A minibinder on the strands of a WYL domain-containing protein

The surface covered by this binder was a stretch of β-strands on a WYL domain-containing protein, bordered by loop residues and a short helical turn. Nonpolar side chains lay among acidic and basic ones, and the 94-residue binder met them with two helices and the loops beside them. All structures and outcomes described here were computed by modelling, and none was measured.

Target sequence: MKILAEPIDAIVKFKGKEKPIPYKFRYSDAYGRLQEVRVDRILFCDEIKIAGIRALVYRCQSIVNGVEKLYELKYIVPECRWELYKM

Starting binder: SARLLERLIERVNEIGEEMMREEGISEDEDEENNPALAFMYLFARVMQRNRGLSIRERYELFVREAEKRKRKYGEAYGRMLEEAKRDLERLLNQ

Predicted starting complex, target first:
Amino acid sequence: MKILAEPIDAIVKFKGKEKPIPYKFRYSDAYGRLQEVRVDRILFCDEIKIAGIRALVYRCQSIVNGVEKLYELKYIVPECRWELYKM
Amino acid sequence: SARLLERLIERVNEIGEEMMREEGISEDEDEENNPALAFMYLFARVMQRNRGLSIRERYELFVREAEKRKRKYGEAYGRMLEEAKRDLERLLNQ
């Protein structure tokens, strides 16, 4: 399976000290076109550390044009930065 | 700090949500037809894509980019920007 780490712009709900809840994001596809995706379900969220850097990994599901898409969003906590990982 | 940036994002998103309510725009509208989403995405992009700049410098860049978009998105967008400038300045000066 291919794993792609792409930077994304995400709309996120923050509620105090709780984990952020991503709601929508956009990314550039292979042709440079912006694609917007609504996060339909968050299946689970795990916290990981890589070299001391905290990250949250969200396993997500969306229906795009009638097709189920499974993907991961990663939140790099100290940088407030979102990445998209395709399966 | 990451906590300050998260507070700025939260306030920008609150302003966008308020505008959607005031204008009767559904959260489900695409960015093309939702000036509040365009506003929130611009903030997120500027903050994430300019990490070599201070938070203050990124905020100033956001304001400049948002000013360029006022004609495209109209007067409600301009009101969001003026409210954001007031509130974010307050947060940055605490």

The binder's first helix lay along the target's Phe14, Pro78 and Cys80. The following loop paired acidic side chains with the target's Lys13, Arg26 and Arg38, and the second helix crossed the strands near the target's Asp9 and Ile11. Every mutation was made in the binder, and each mutant was compared with the incumbent, the best design so far.

E10K, in the first helix, tightened the binder's predicted hold on the target. Glu10 had only grazed the target's Phe14, whereas lysine rested against it, and the binder's Glu17 gained contact with the target's Lys13. Lysine's long hydrocarbon stem may have suited the aromatic ring better than a carboxylate did. This mutant became the incumbent.

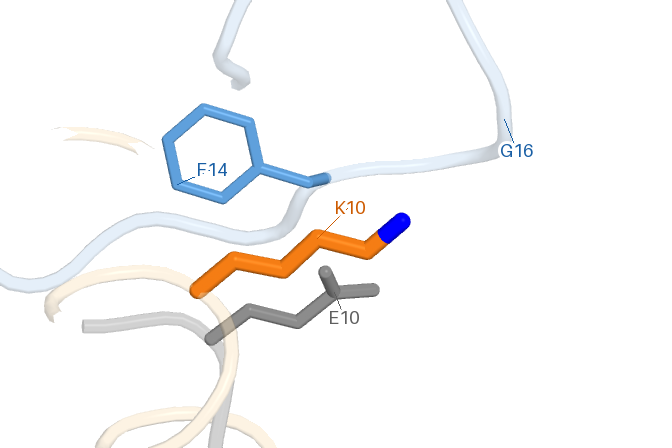
E10K beside the target's Phe14 and Gly16, with the old side chain in gray, the new one in orange and target residues in blue. The close-ups each come from a single predicted structure, whose polar contacts are dashed; the description keeps to bonds found in a majority of the models.

With Y41W, in the second helix, the binder was predicted to bind less readily. Tyr41 had lain against the target's Asp9, Ile11, Phe25, Arg26 and Glu36, hydrogen-bonding to Glu36. Tryptophan also reached the target's Ala10 and Lys24 but lost that bond, while the binder's Glu29 and Leu37 let go of Lys24. The broader ring apparently did not repay these losses, and tyrosine stayed.

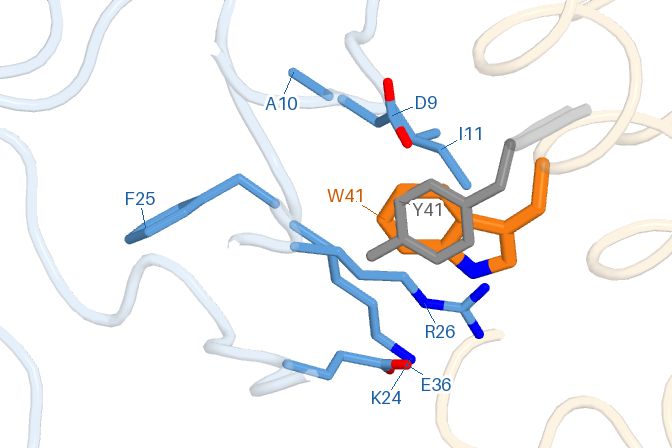
Y41W among the target's Asp9, Ile11, Phe25, Arg26 and Glu36.

The N13M mutant's modelled engagement with the target intensified. In the first helix, Asn13 had hydrogen-bonded to the backbone of the target's Val12. Methionine leaned on the target's Ile11 instead, and the binder's Ile9 gained contact with the target's Cys80. Flexible, nonpolar packing seemed to be worth more here than the polar bond, and N13M joined E10K in the incumbent.

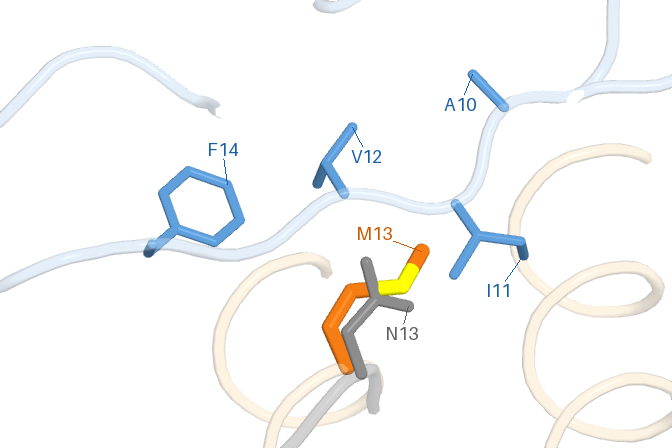
N13M near the target's Ala10, Ile11, Val12 and Phe14.

Y41W was tried on this new background, and its predicted affinity came out even. Tryptophan again exchanged the hydrogen bond to the target's Glu36 for wider contact, while the binder's Arg51 gained bonds to the backbone of the target's Glu79 and Cys80. These may have compensated, but the mutation was not kept.

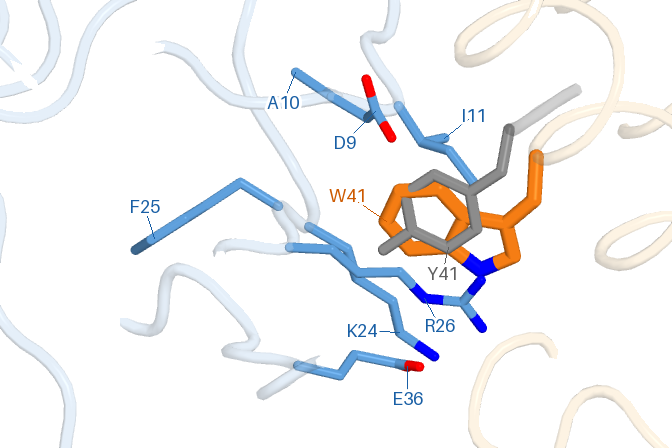
Y41W with the target's Ala10, Lys24, Phe25 and Glu36.

The mutant carrying L37E and R49V, both in the second helix, seemed in the model to bind about as strongly as the incumbent. Leu37 had touched the target's Lys24. Glutamate formed a salt bridge with it and reached Ile11, but also approached the target's acidic Glu36, so attraction and repulsion may have cancelled. Valine gave up only Arg49's marginal contact with the target's Asp9. Neither was retained.

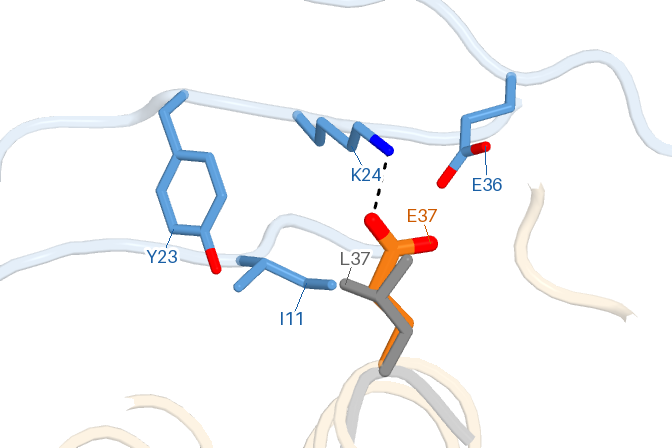
L37E near the target's Ile11, Lys24 and Glu36.

D28R with Y41I made the binder a far looser one in the prediction. In the loop, Asp28's salt bridge to the target's Arg38 became a meeting of positive charges. Isoleucine at 41 kept the target's Asp9, Ile11 and Arg26 but no longer reached Phe25 or Glu36. Either change could have been costly, and both were discarded.

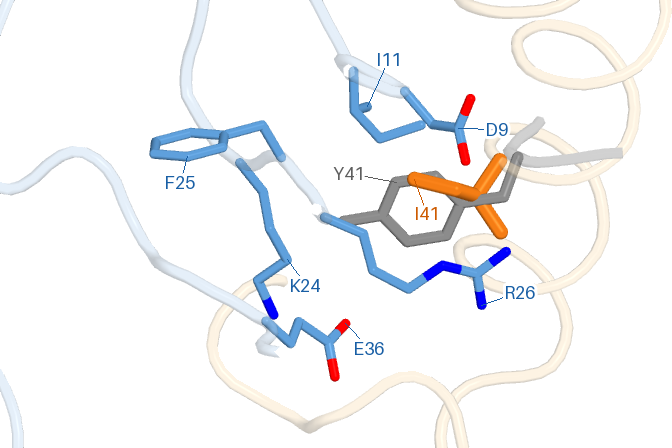
Y41I among the target's Asp9, Ile11, Phe25, Arg26 and Glu36.

M40L and R45E, in the second helix, left the computed hold as it was. Leucine touched the target's Ile11 as methionine had. Arg45 had lain against the target's Asp9 and near its like-charged Arg26, whereas glutamate bridged to Arg26 and sat uneasily near Asp9. With opposite charges so close, either sign probably met both a partner and an opponent. The incumbent stood.

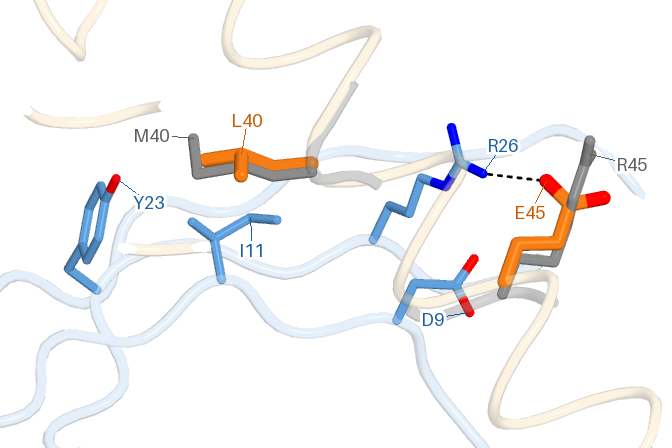
R45E and M40L beside the target's Asp9, Ile11, Tyr23 and Arg26.

Given L37M alone, the binder was expected to bind as before. Methionine preserved leucine's contact with the target's Lys24 and extended to Ile11 and Tyr23. The added contact brought no evident benefit, and leucine remained.

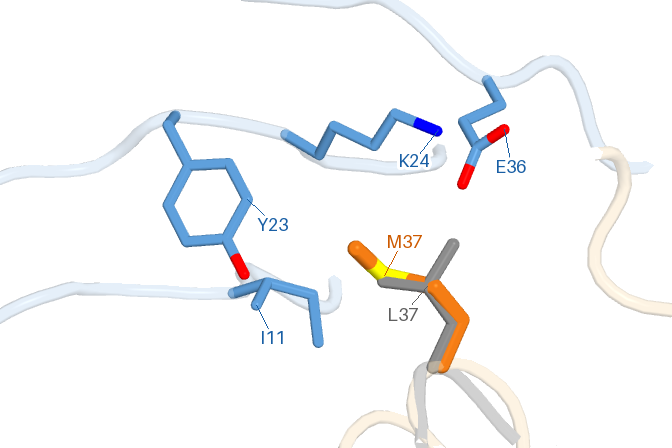
L37M near the target's Ile11, Tyr23 and Lys24.

The A2S mutant's predicted engagement remained steady. At the start of the first helix, serine sat against the target's Pro78 just as alanine had, and its hydroxyl found no bonding partner on the target. The mutant was set aside.

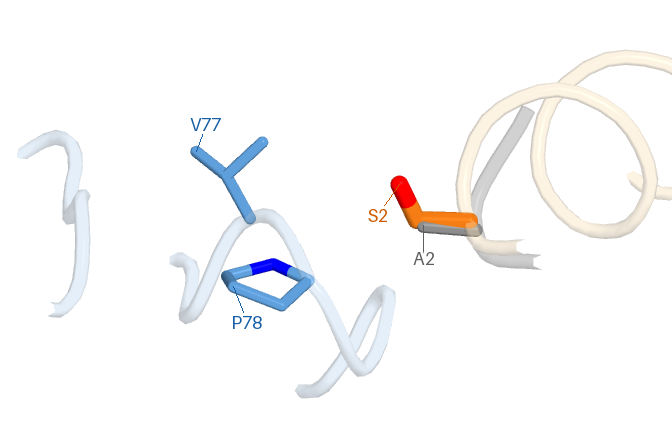
A2S beside the target's Val77 and Pro78.

For D28E with Y41M, the predicted affinity came out behind the incumbent's. Glutamate preserved the salt bridge to the target's Arg38 and added packing against it. Methionine covered much of tyrosine's site but lost both the contact and the hydrogen bond with the target's Glu36. Position 41 was the likelier cause, although the pairing left that unproven, and neither mutation was kept.

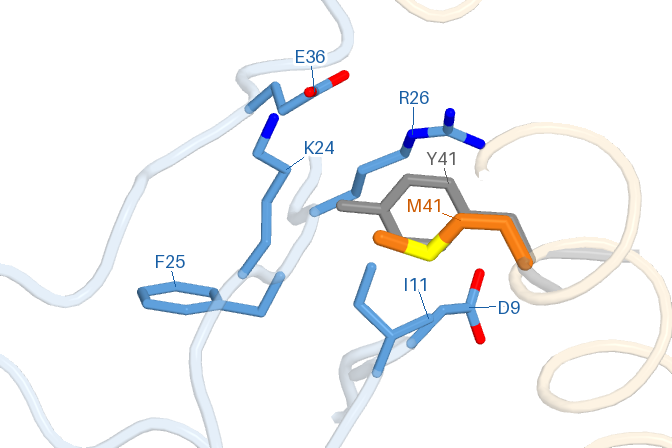
Y41M among the target's Asp9, Ile11, Lys24, Phe25 and Glu36.

The I9V and R49K mutant appeared, by computation, to bind about as strongly as the incumbent. The shorter valine still met the target's Phe14 but fell short of Cys80, and lysine at 49 made no lasting contact. The binder's Gln48 traded the target's Arg81 and Trp82 for Pro7 and Asp9. The rearrangement yielded no net gain and was not adopted.

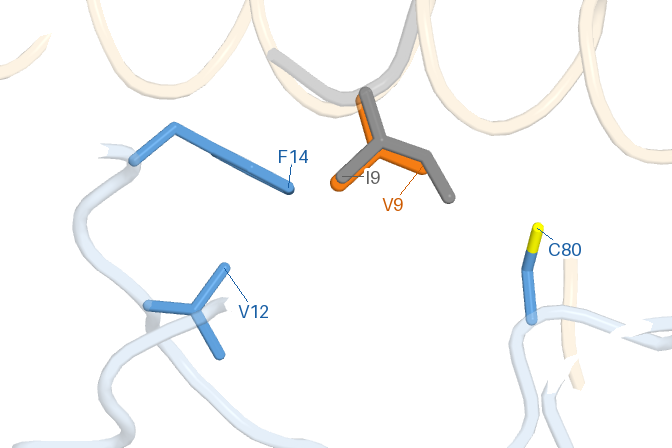
I9V near the target's Val12, Phe14 and Cys80.

L5I with E31V was predicted to make the binder neither tighter nor looser. Isoleucine took over Leu5's contact with the target's Cys80. Valine, in the loop, forfeited Glu31's salt bridge to the target's Arg26, which suggested that this bridge contributed little. The incumbent was unchanged.

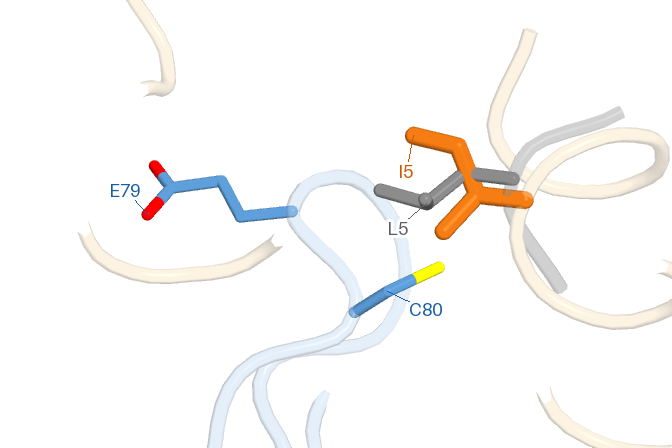
L5I beside the target's Glu79 and Cys80.

L37Y and Q48I left the modelled hold where it had been. Tyrosine touched the target's Ile11 as well as Lys24. Late in the second helix, Gln48 had hydrogen-bonded to the backbone of the target's Ile8 and Trp82, whereas isoleucine simply lay against Cys80 and Arg81. New packing may have balanced the lost bonds, and neither mutation went forward.

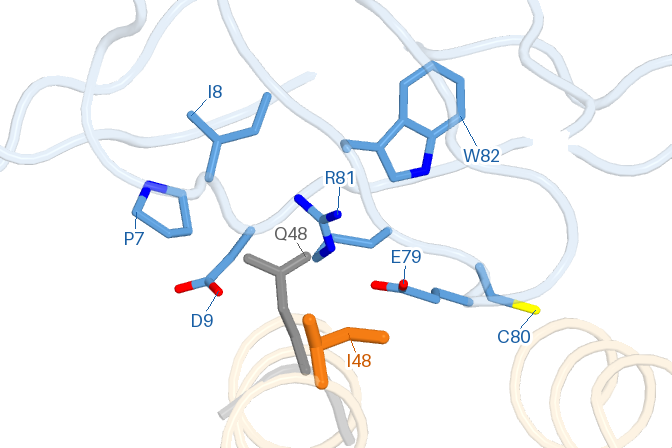
Q48I near the target's Ile8, Cys80, Arg81 and Trp82.

Carrying E31K and Y41V, the binder was predicted to bind far less readily. The model could not place it reliably, so the new contacts were unknown. Lysine put a positive charge where Glu31 had paired with the target's Arg26, and valine was probably too small to fill tyrosine's site. The blame could not be divided, and both were dropped.

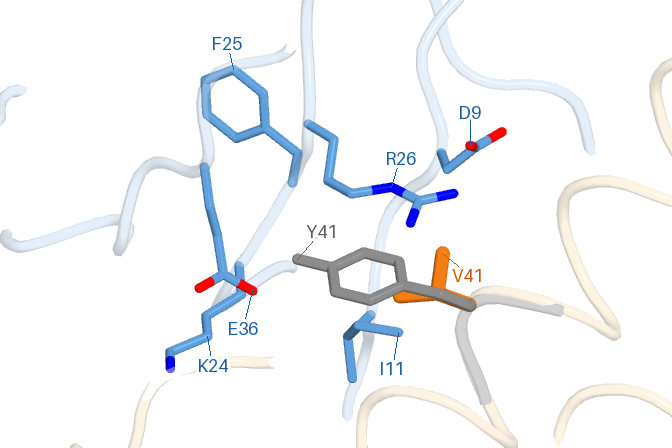
Y41V laid onto the earlier design's pose, among the target's Asp9, Ile11, Phe25, Arg26 and Glu36.

With M13P and E27V, the computed engagement faded. Proline touched the target's Phe14 in place of Ile11 and, lacking an amide hydrogen, may have distorted the first helix, where Glu6 lost the target's Phe14 and Tyr75. In the loop, valine kept Glu27's contacts with the target's Tyr23 and Lys24 but lost the salt bridge to Lys13. Either could have mattered, and the incumbent stood.

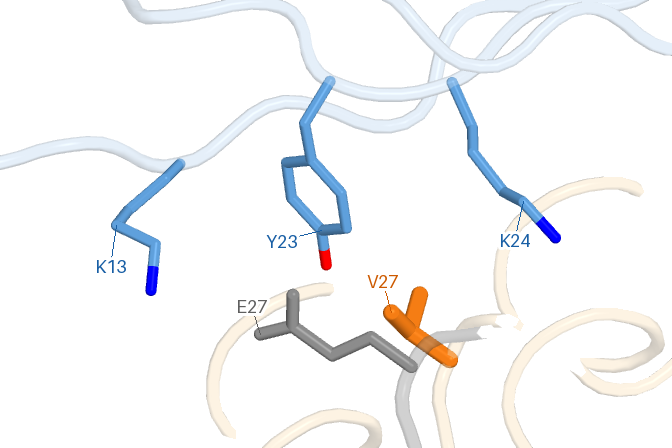
E27V beside the target's Lys13, Tyr23 and Lys24.

The predicted affinity of the L5W and E29T mutant fell behind. Tryptophan kept leucine's contact with the target's Cys80 and added a bond to its backbone, while threonine lost the hydrogen bond from Glu29's backbone to the target's Lys24. The binder's Glu6 and Ile9 also shed contacts, but they had done so harmlessly with L5I and E31V, so the cause remained uncertain. The pair was rejected.

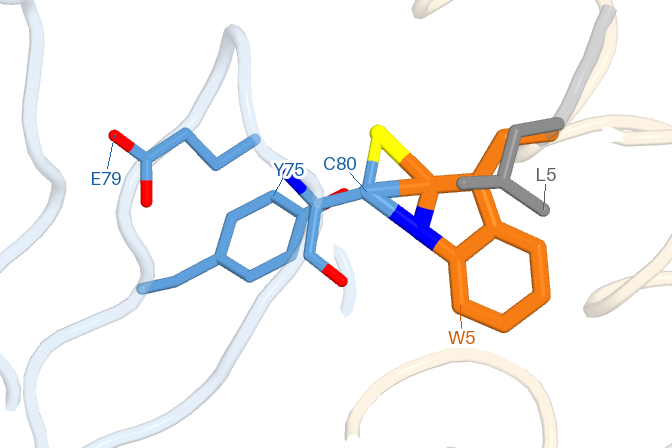
L5W near the target's Tyr75, Glu79 and Cys80.

A2S combined with Q48N seemed in the model to bind more strongly than the incumbent. Serine again rested on the target's Pro78. Asparagine gave up Gln48's contacts with the target's Ile8, Arg81 and Trp82 and hydrogen-bonded to Asp9, while the binder's Arg51 exchanged its salt bridge to the target's Glu79 for a backbone bond. Since A2S alone had been neutral, the gain probably came from Q48N, whose shorter amide may have fitted better beside Asp9. Both entered the incumbent.

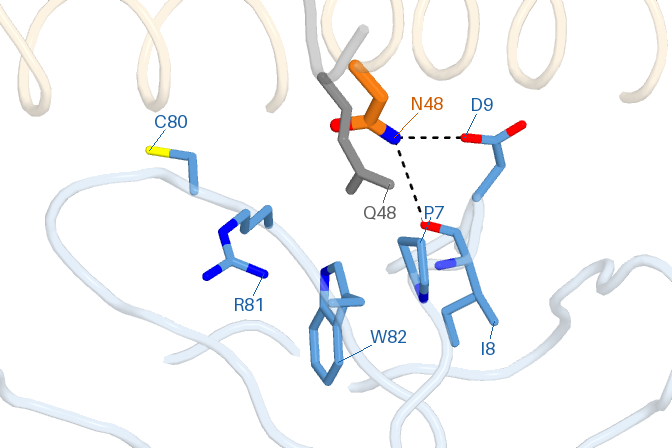
Q48N among the target's Ile8, Asp9, Arg81 and Trp82.

E6F with M13Y was expected to make the binder looser. Phenylalanine kept Glu6's contacts with the target's Phe14 and Cys80 but could not hydrogen-bond to Tyr75. Tyrosine at 13 spread over the target's Ile11, Val12 and Phe14 and bonded to the Ala10 backbone, yet the binder's Asn48 lost its bond to the target's Asp9. The lost polar bonds may have outweighed the added packing, and neither mutation was kept.

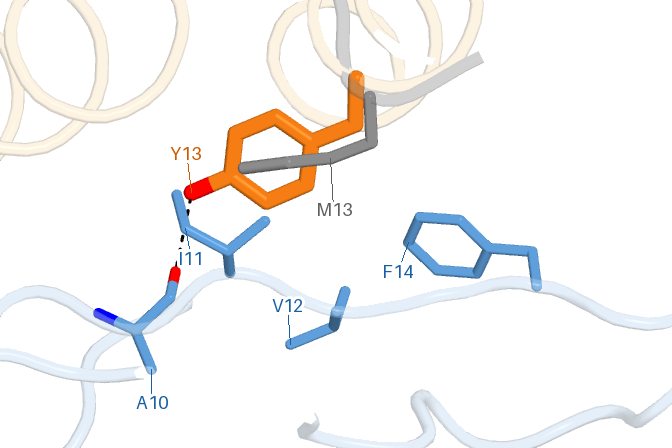
M13Y beside the target's Ala10, Ile11, Val12 and Phe14.

Y41W, made on the updated incumbent, left the predicted hold as it was. Tryptophan again added the target's Ala10 and Lys24, at the expense of tyrosine's hydrogen bonds to Glu36 and the Phe25 backbone. Wider coverage apparently just balanced those bonds, and tyrosine remained.

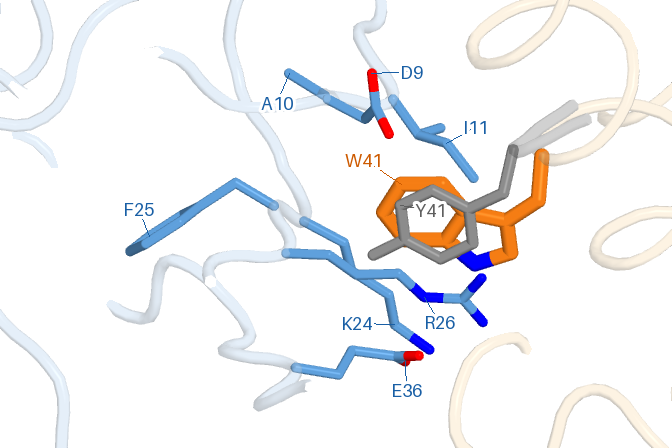
Y41W with the target's Ala10, Lys24, Phe25 and Glu36.

The best design overall carried A2S, E10K, N13M and Q48N. It was predicted to bind far better than the starting design, with a confidently modelled interface.

Final binder: SSRLLERLIKRVMEIGEEMMREEGISEDEDEENNPALAFMYLFARVMNRNRGLSIRERYELFVREAEKRKRKYGEAYGRMLEEAKRDLERLLNQ

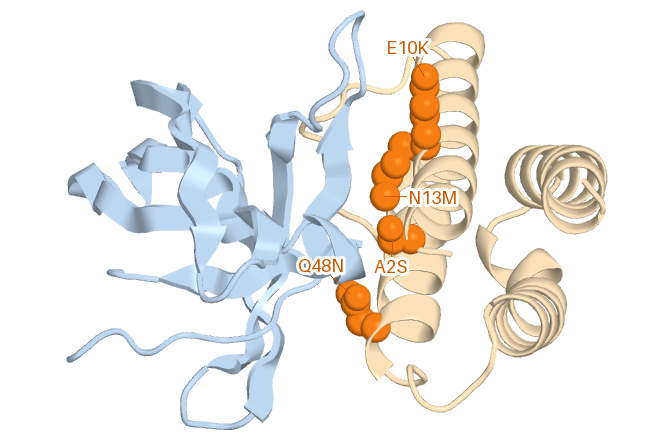
The whole final complex, with the target in pale blue, the binder in pale orange and side chains that differ from the start as orange spheres.

Against this target, the predictions favored a large aromatic residue at binder position 41, preferably tyrosine, which both covered the strands and hydrogen-bonded to the target's Glu36. Tryptophan at best matched it, and every mutant with isoleucine, methionine or valine there fared worse, though each carried a second mutation. The predictions also favored lysine at 10 against the target's Phe14, methionine at 13 against its Ile11 and, probably, asparagine at 48 bonded to its Asp9.

With less certainty, they favored keeping the binder's Glu6 for the target's Tyr75, acidic residues at 27 and 28 for its Lys13 and Arg38, and modest aliphatic residues at 5 and 9 near its Cys80 and Phe14. Binder positions 2, 37, 40, 45 and 49 tolerated the replacements tried. The changes to avoid, all seen only in pairs, were a nonaromatic residue at 41, a positive charge at 28 or 31, proline at 13, and bulky rings at 5, 6 or 13.